# Mutating a minibinder against arsenate reductase

The surface covered by the starting binder lies toward the C-terminal end of arsenate reductase from Gammaproteobacteria. It mixes nonpolar side chains with a few polar and charged ones, and the 63-residue binder lays two helices across it.

Target: MHDSVQKKPRDRWTLLVLCTGNSARSIMAEAIFNSVGSRHFNAYSAGSRPTGQVNPHALNQITSRGIPLLNYRSKNWLEFSRAGAPELDLLLTVCDGAAAEPCPAFYGDYEHIHWGLPDPAAAADGQKRAAFSDCFDILKSRVQTLAALPLAGYSRAEVARAMRAFAGQTETMQ

Starting binder: NKYKGFSSSERARVLRILDKRIAILMRALSELIKAGRSPETEKLGNEVIDMILAIEELEKEFE

Backbone model:
Amino acid sequence: MHDSVQKKPRDRWTLLVLCTGNSARSIMAEAIFNSVGSRHFNAYSAGSRPTGQVNPHALNQITSRGIPLLNYRSKNWLEFSRAGAPELDLLLTVCDGAAAEPCPAFYGDYEHIHWGLPDPAAAADGQKRAAFSDCFDILKSRVQTLAALPLAGYSRAEVARAMRAFAGQTETMQ
Amino acid sequence: NKYKGFSSSERARVLRILDKRIAILMRALSELIKAGRSPETEKLGNEVIDMILAIEELEKEFE
């Protein structure tokens, strides 16, 4: 049955997750997309003003959920504008700060999705573990739901629309 | 095109309403996954797929 008539091969969608610091939300999202969502996504993360260190609470969430610690790194989004950077299919901003900043040109013909999430690192010290757990659960739930769809059969625009459906949960009028 | 009587704002409103529908269905799908209800998850997932495809086609007709 090895039919040649089909869309792009079963390659994963290349996704870059952005947040200002690339230390908390975007790191957890990268880990979740590359584990729960690994059938469909190959995810990276970066920041406009990286802190240089991955937040220990984010690492704790990743390990406590049984996800292997890979070489997660807080890194500048300009790494994805340099020669040899991967071509993107999707660009996901997870904080309002990164969505508001002028972003450099990245490679690829990509769709932009915004999932504005509260900053778990802004929680009071006694509340940070819970805030990181809540953020992780939101991201995991969204990725699990996406993974239940046959994303390989979708176009890039259709994948983006499915992802944007989670942003539509905000009732704020602008 | 058969939607030429719609203003730009009317077209945007229709798409916004339909996208809110998808958000409701995706939330319901998330709850079915958490509950481990595999047959209902598959059926609802197919309905989500069908709706996304229909909206993409409608959006092209609005252009």

Binder M26, V48 and I49 cover a nonpolar patch around target L149, while binder D19, E56 and E59 form salt bridges with target R161. Each step mutates the running best and is compared with it. Every structure and outcome here comes from computation, with nothing measured in a lab.

## Step 1: I55E

I55E is expected to hurt greatly. In helix 2, I55 rests against target R161. Glutamate might seem a natural partner for arginine, but the variant cannot be placed reliably. Nonpolar contact may matter more than another acid here.

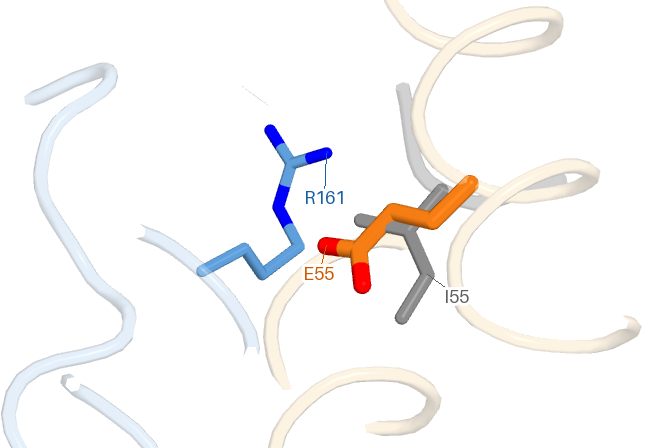
I55E beside target R161, with the old side chain gray, the new one orange and target residues blue. These views use one predicted model apiece and draw its polar contacts as dashes; only those that persist from model to model count as bonds in the text.

## Step 2: G45I and L53R

With G45I and L53R, predicted affinity falls steeply. Both lie in helix 2, where G45 grazes target L149 and L53 lies against target E158. No dependable binding mode emerges, and the added bulk at 45 cannot be separated from the new charge at 53.

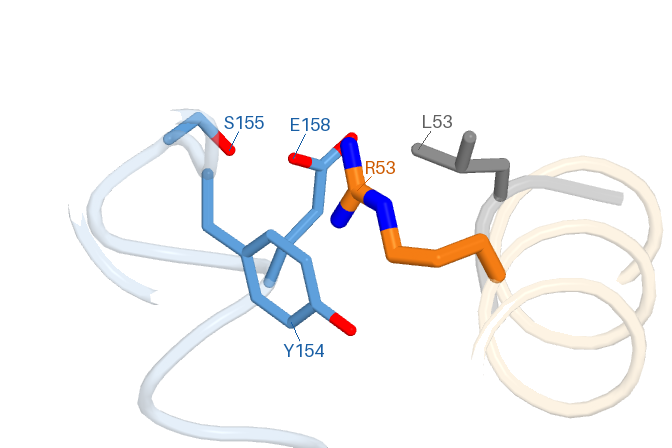
L53R, laid onto the earlier pose, with target Y154, S155 and E158.

## Step 3: D19E

D19E leaves predicted affinity about level and is not kept. The longer acid in helix 1 preserves the salt bridge to target R161, so either length seems to serve. Binder I33 also picks up target Q144, without evident benefit.

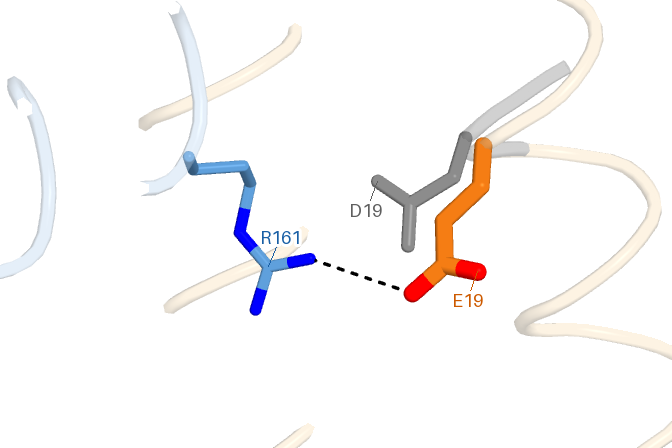
D19E with target R161.

## Step 4: V48I and E59N

V48I with E59N is computed to be unfavorable. Isoleucine meets target L149 just as valine does, whereas neutral N59 gives up the salt bridge and only brushes target R161. That loss is a plausible cause, though neither mutation is tested alone.

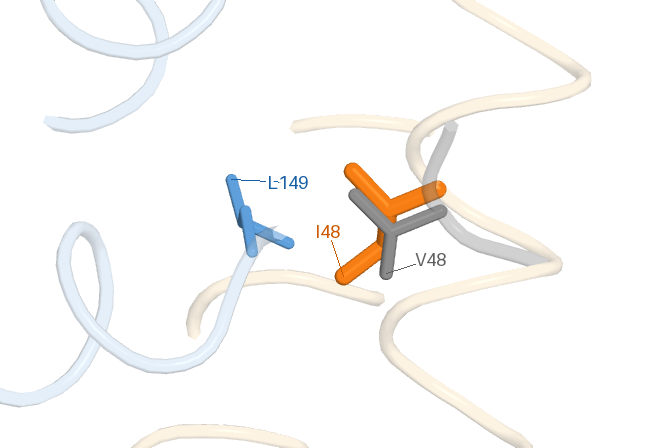
V48I with target L149.

## Step 5: I52M and I55Q

Predicted affinity drops sharply with I52M and I55Q. I52 nestles among target E158, R161 and A162, with I55 also against R161. Replacing these branched, nonpolar side chains with flexible ones, one of them polar, leaves the binder's position uncertain.

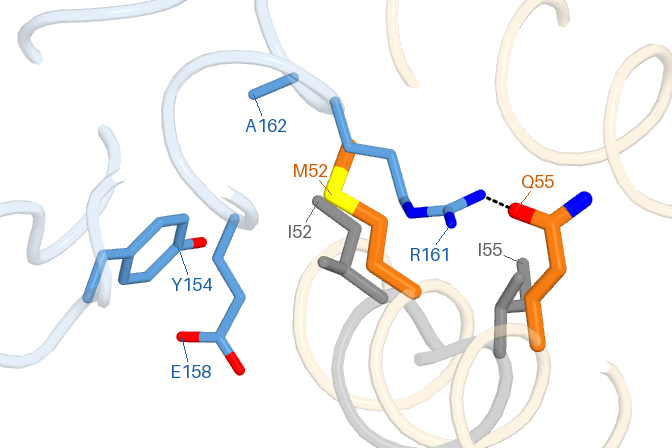
I52M and I55Q with target Y154, E158, R161 and A162.

## Step 6: I52M

Alone, I52M is expected to hurt, and again there is no reliable pose. Methionine is also nonpolar, so isoleucine's shape probably matters here. The steeper fall in step 5 suggests that I55Q adds its own cost. The starting design remains the running best.

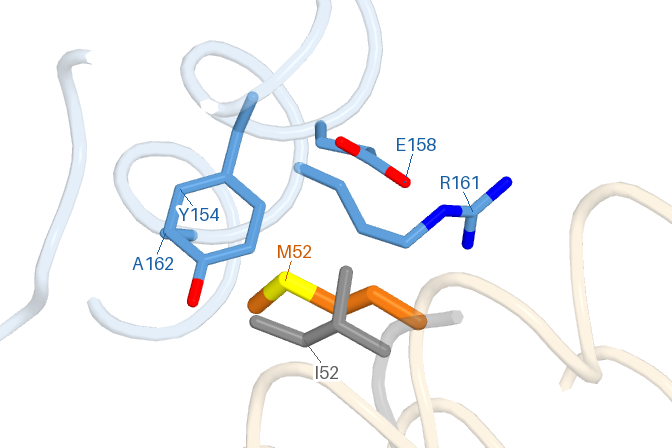
I52M with target Y154, E158, R161 and A162.

## Step 7: I33V

I33V is computed to be favorable and becomes the running best. This helix 1 residue trades target T145 and A148 for Q144, while binder S30 gains contact with T145. The smaller side chain may let the helix settle more comfortably.

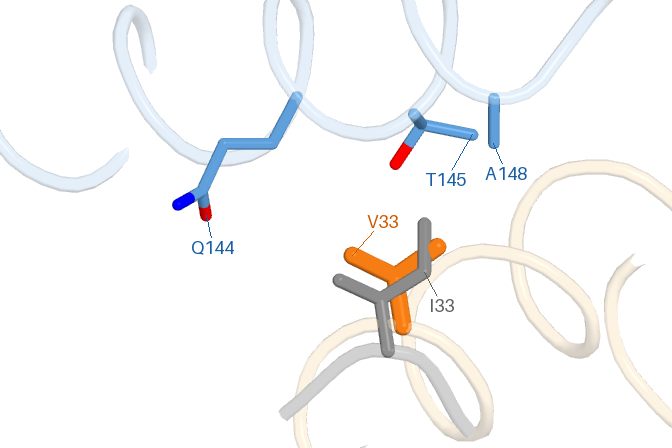
I33V with target Q144, T145 and A148.

## Step 8: I24V and G45A

Predicted affinity rises with I24V and G45A, and both are carried forward. Position 24, in helix 1, has no lasting target contact before or after. Position 45 goes from grazing target L149 to grazing target S81 and Y107, because the modelled binder has moved to another site.

It now covers helical target residues L78 and S81 and the loops at 82–87 and 102–107. Alanine generally stabilizes a helix better than glycine, but these light contacts do not explain the move, and neither mutation can be credited alone.

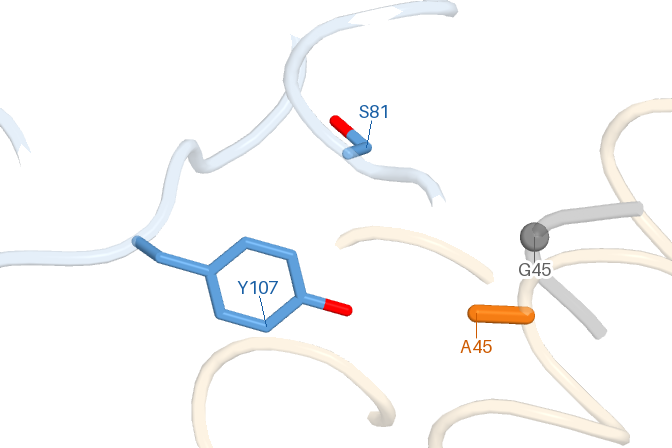
G45A with target S81 and Y107, the old binder laid onto the new pose.

## Step 9: R37L

R37L is expected to hurt severely. From the loop between the binder's helices, R37 hydrogen-bonds to the backbone of target A85, forms a salt bridge with target E87 and leans on target Y107. Leucine touches target A83 and Y107 but can make neither polar interaction, and the pose shifts. Arginine's charged tip appears to anchor the binder.

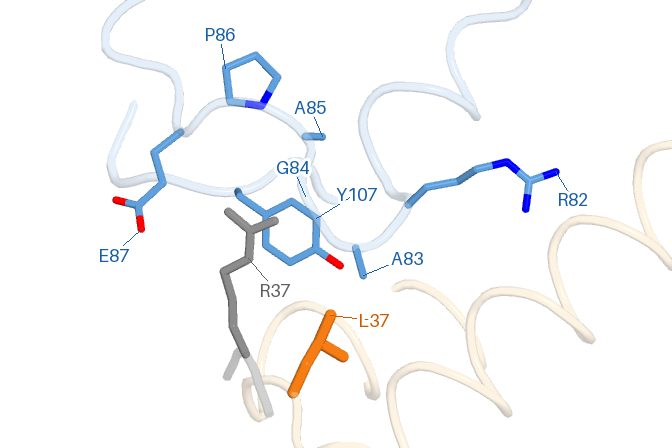
R37L with target residues R82 through E87 and Y107.

## Step 10: R37M and I49T

Together, R37M and I49T are computed to be strongly unfavorable. Methionine retains only target Y107, suggesting that a long side chain cannot stand in for arginine's polar tip. In helix 2, I49 spans target L78, S81 and R82, whereas threonine reaches only R82. The binder shifts again, and both mutations could contribute.

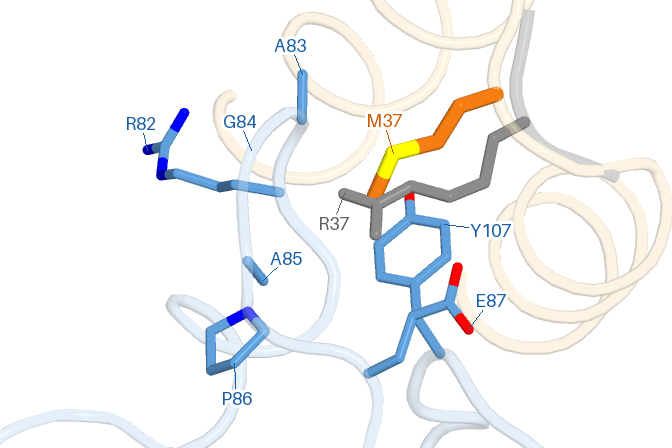
R37M with target residues R82 through E87 and Y107.

## Step 11: E59L

E59L is expected to help and joins the running best. At this site, neither glutamate nor leucine makes steady contact with the target, so the contacts do not explain the gain. Leucine may simply stabilize the end of helix 2.

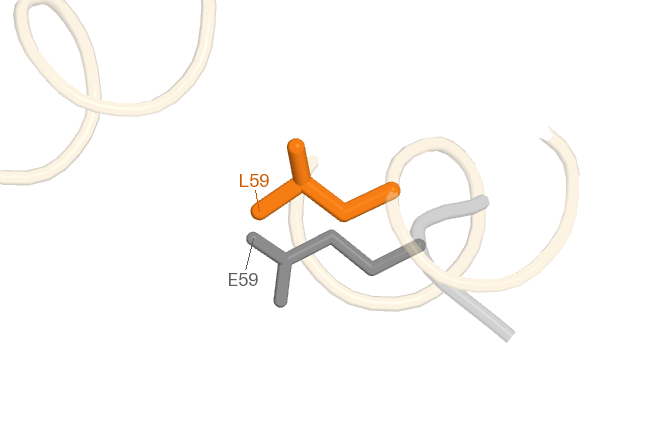
E59L, with no target residue close enough to draw.

## Step 12: I49T

Predicted affinity falls with I49T alone. Threonine holds on to target L78 and R82 but loses S81, and binder S30 no longer presses against target A105. A smaller, more polar side chain probably fills this spot less well. The larger drop in step 10 points to an additional cost from R37M.

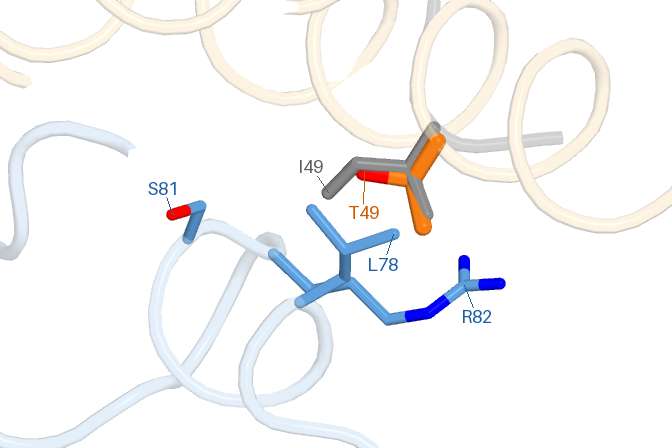
I49T with target L78, S81 and R82.

## Step 13: E42M and E56R

The pair E42M and E56R is computed to be unfavorable. In helix 2, methionine keeps E42's contact with target A83 but loses its hydrogen bond to the backbone of target G84. E56 only skims target N76, while arginine brings positive charge near target R49. The lost bond, the repulsion or both could be responsible.

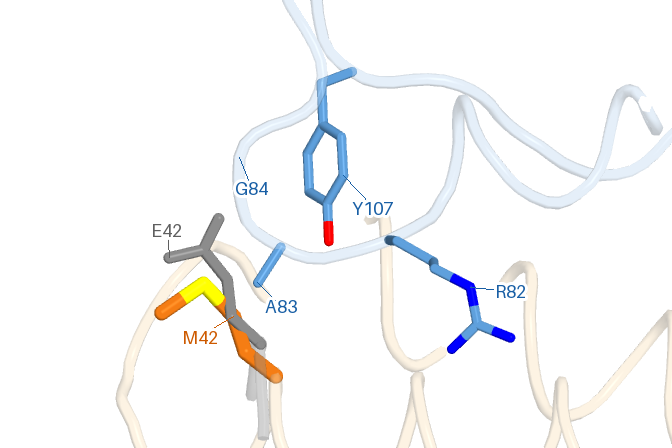
E42M with target R82, A83, G84 and Y107.

## Step 14: E42I

E42I is expected to hurt. Like methionine, isoleucine touches target A83 without bonding to target G84. Binder N46 also loses its hydrogen bond to the A83 backbone, although binder R37 gains one. Both substitutions at 42 suggest that this target loop prefers a polar partner.

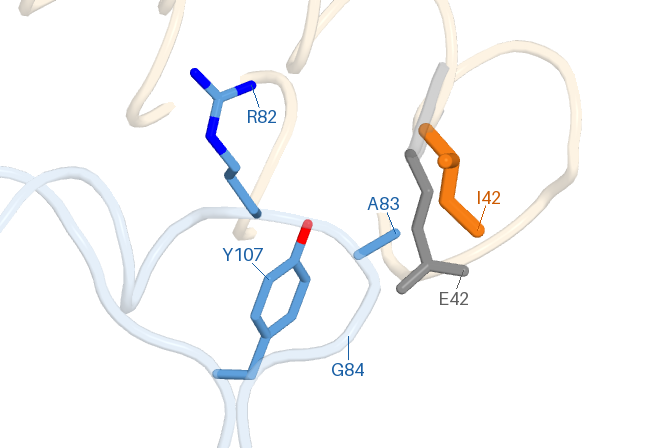
E42I with target R82, A83, G84 and Y107.

## Step 15: L58I and K60E

Predicted affinity hardly moves with L58I and K60E, so neither is retained. These positions late in helix 2 stay clear of the target before and after, which may be why even a charge reversal is tolerated.

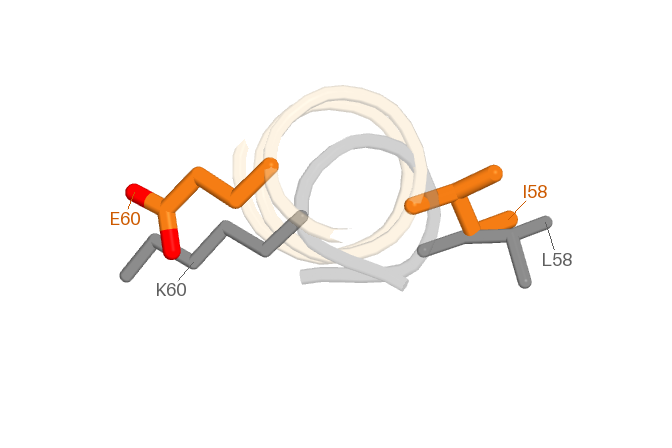
L58I and K60E, with no target residue close enough to draw.

## Step 16: E40R

E40R is computed to be neutral, and the running best stands. Neither side chain at this early position in helix 2 engages the target steadily, so its charge seems to matter little.

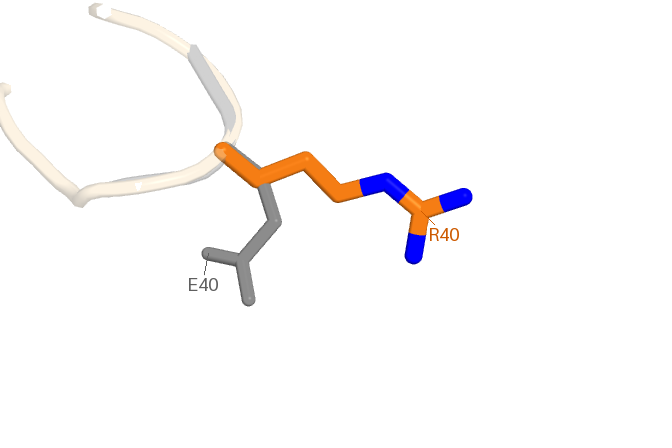
E40R, with no target residue close enough to draw.

## Step 17: S30A

S30A is expected to make little difference and is not adopted. In helix 1, serine sits against target A105 and hydrogen-bonds to its backbone. Alanine barely reaches that residue, and binder K34 loses contact with it too. These interactions appear dispensable, though alanine's preference for helices could be offsetting their loss.

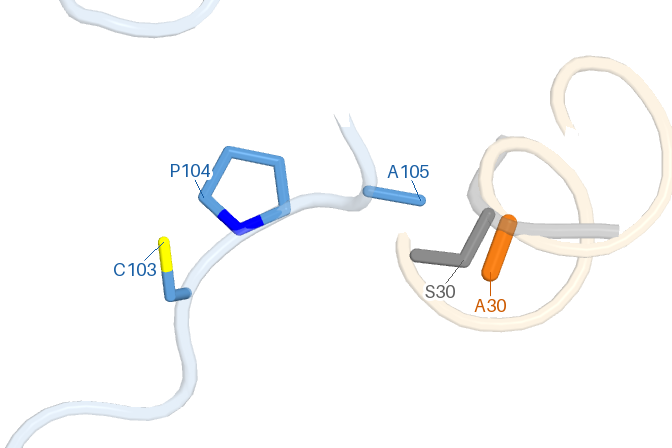
S30A with target C103, P104 and A105.

## The final design: I24V, I33V, G45A and E59L

The best design overall is the one from step 11. Its predicted affinity is far higher than the starting design's, and its interface is modelled with confidence.

Final binder: NKYKGFSSSERARVLRILDKRIAVLMRALSELVKAGRSPETEKLANEVIDMILAIEELLKEFE

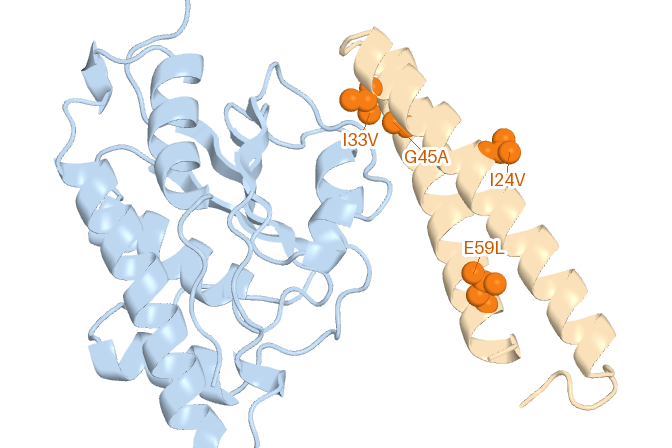
The final complex, with the target pale blue, the binder pale orange and side chains that differ from the start as orange spheres.

## What this target wants from a binder

The predictions favor the site around target L78, S81 and the adjoining loops. Binder M26, I49, I52 and L53 make nonpolar contact with target L78, while binder V33 fits among target S81, A105, F106 and Y107. Of these binder positions, only 49 is tested at this site, where isoleucine is preferred to threonine.

Along the target's 82–87 loop, the predictions favor polar partners. The clearest case is arginine at binder position 37, reaching target E87 and the A85 backbone, followed by glutamate at 42 for the G84 backbone. Binder N46 bonds to the A83 backbone and binder D50 pairs with target R82, though neither is mutated.

The predictions argue against nonpolar replacements at binder positions 37 and 42 and, less certainly, against positive charge at 56 near target R49. Positions 30, 40, 58 and 60 tolerate the substitutions tried, and leucine at 59 is favored for reasons the interface does not reveal.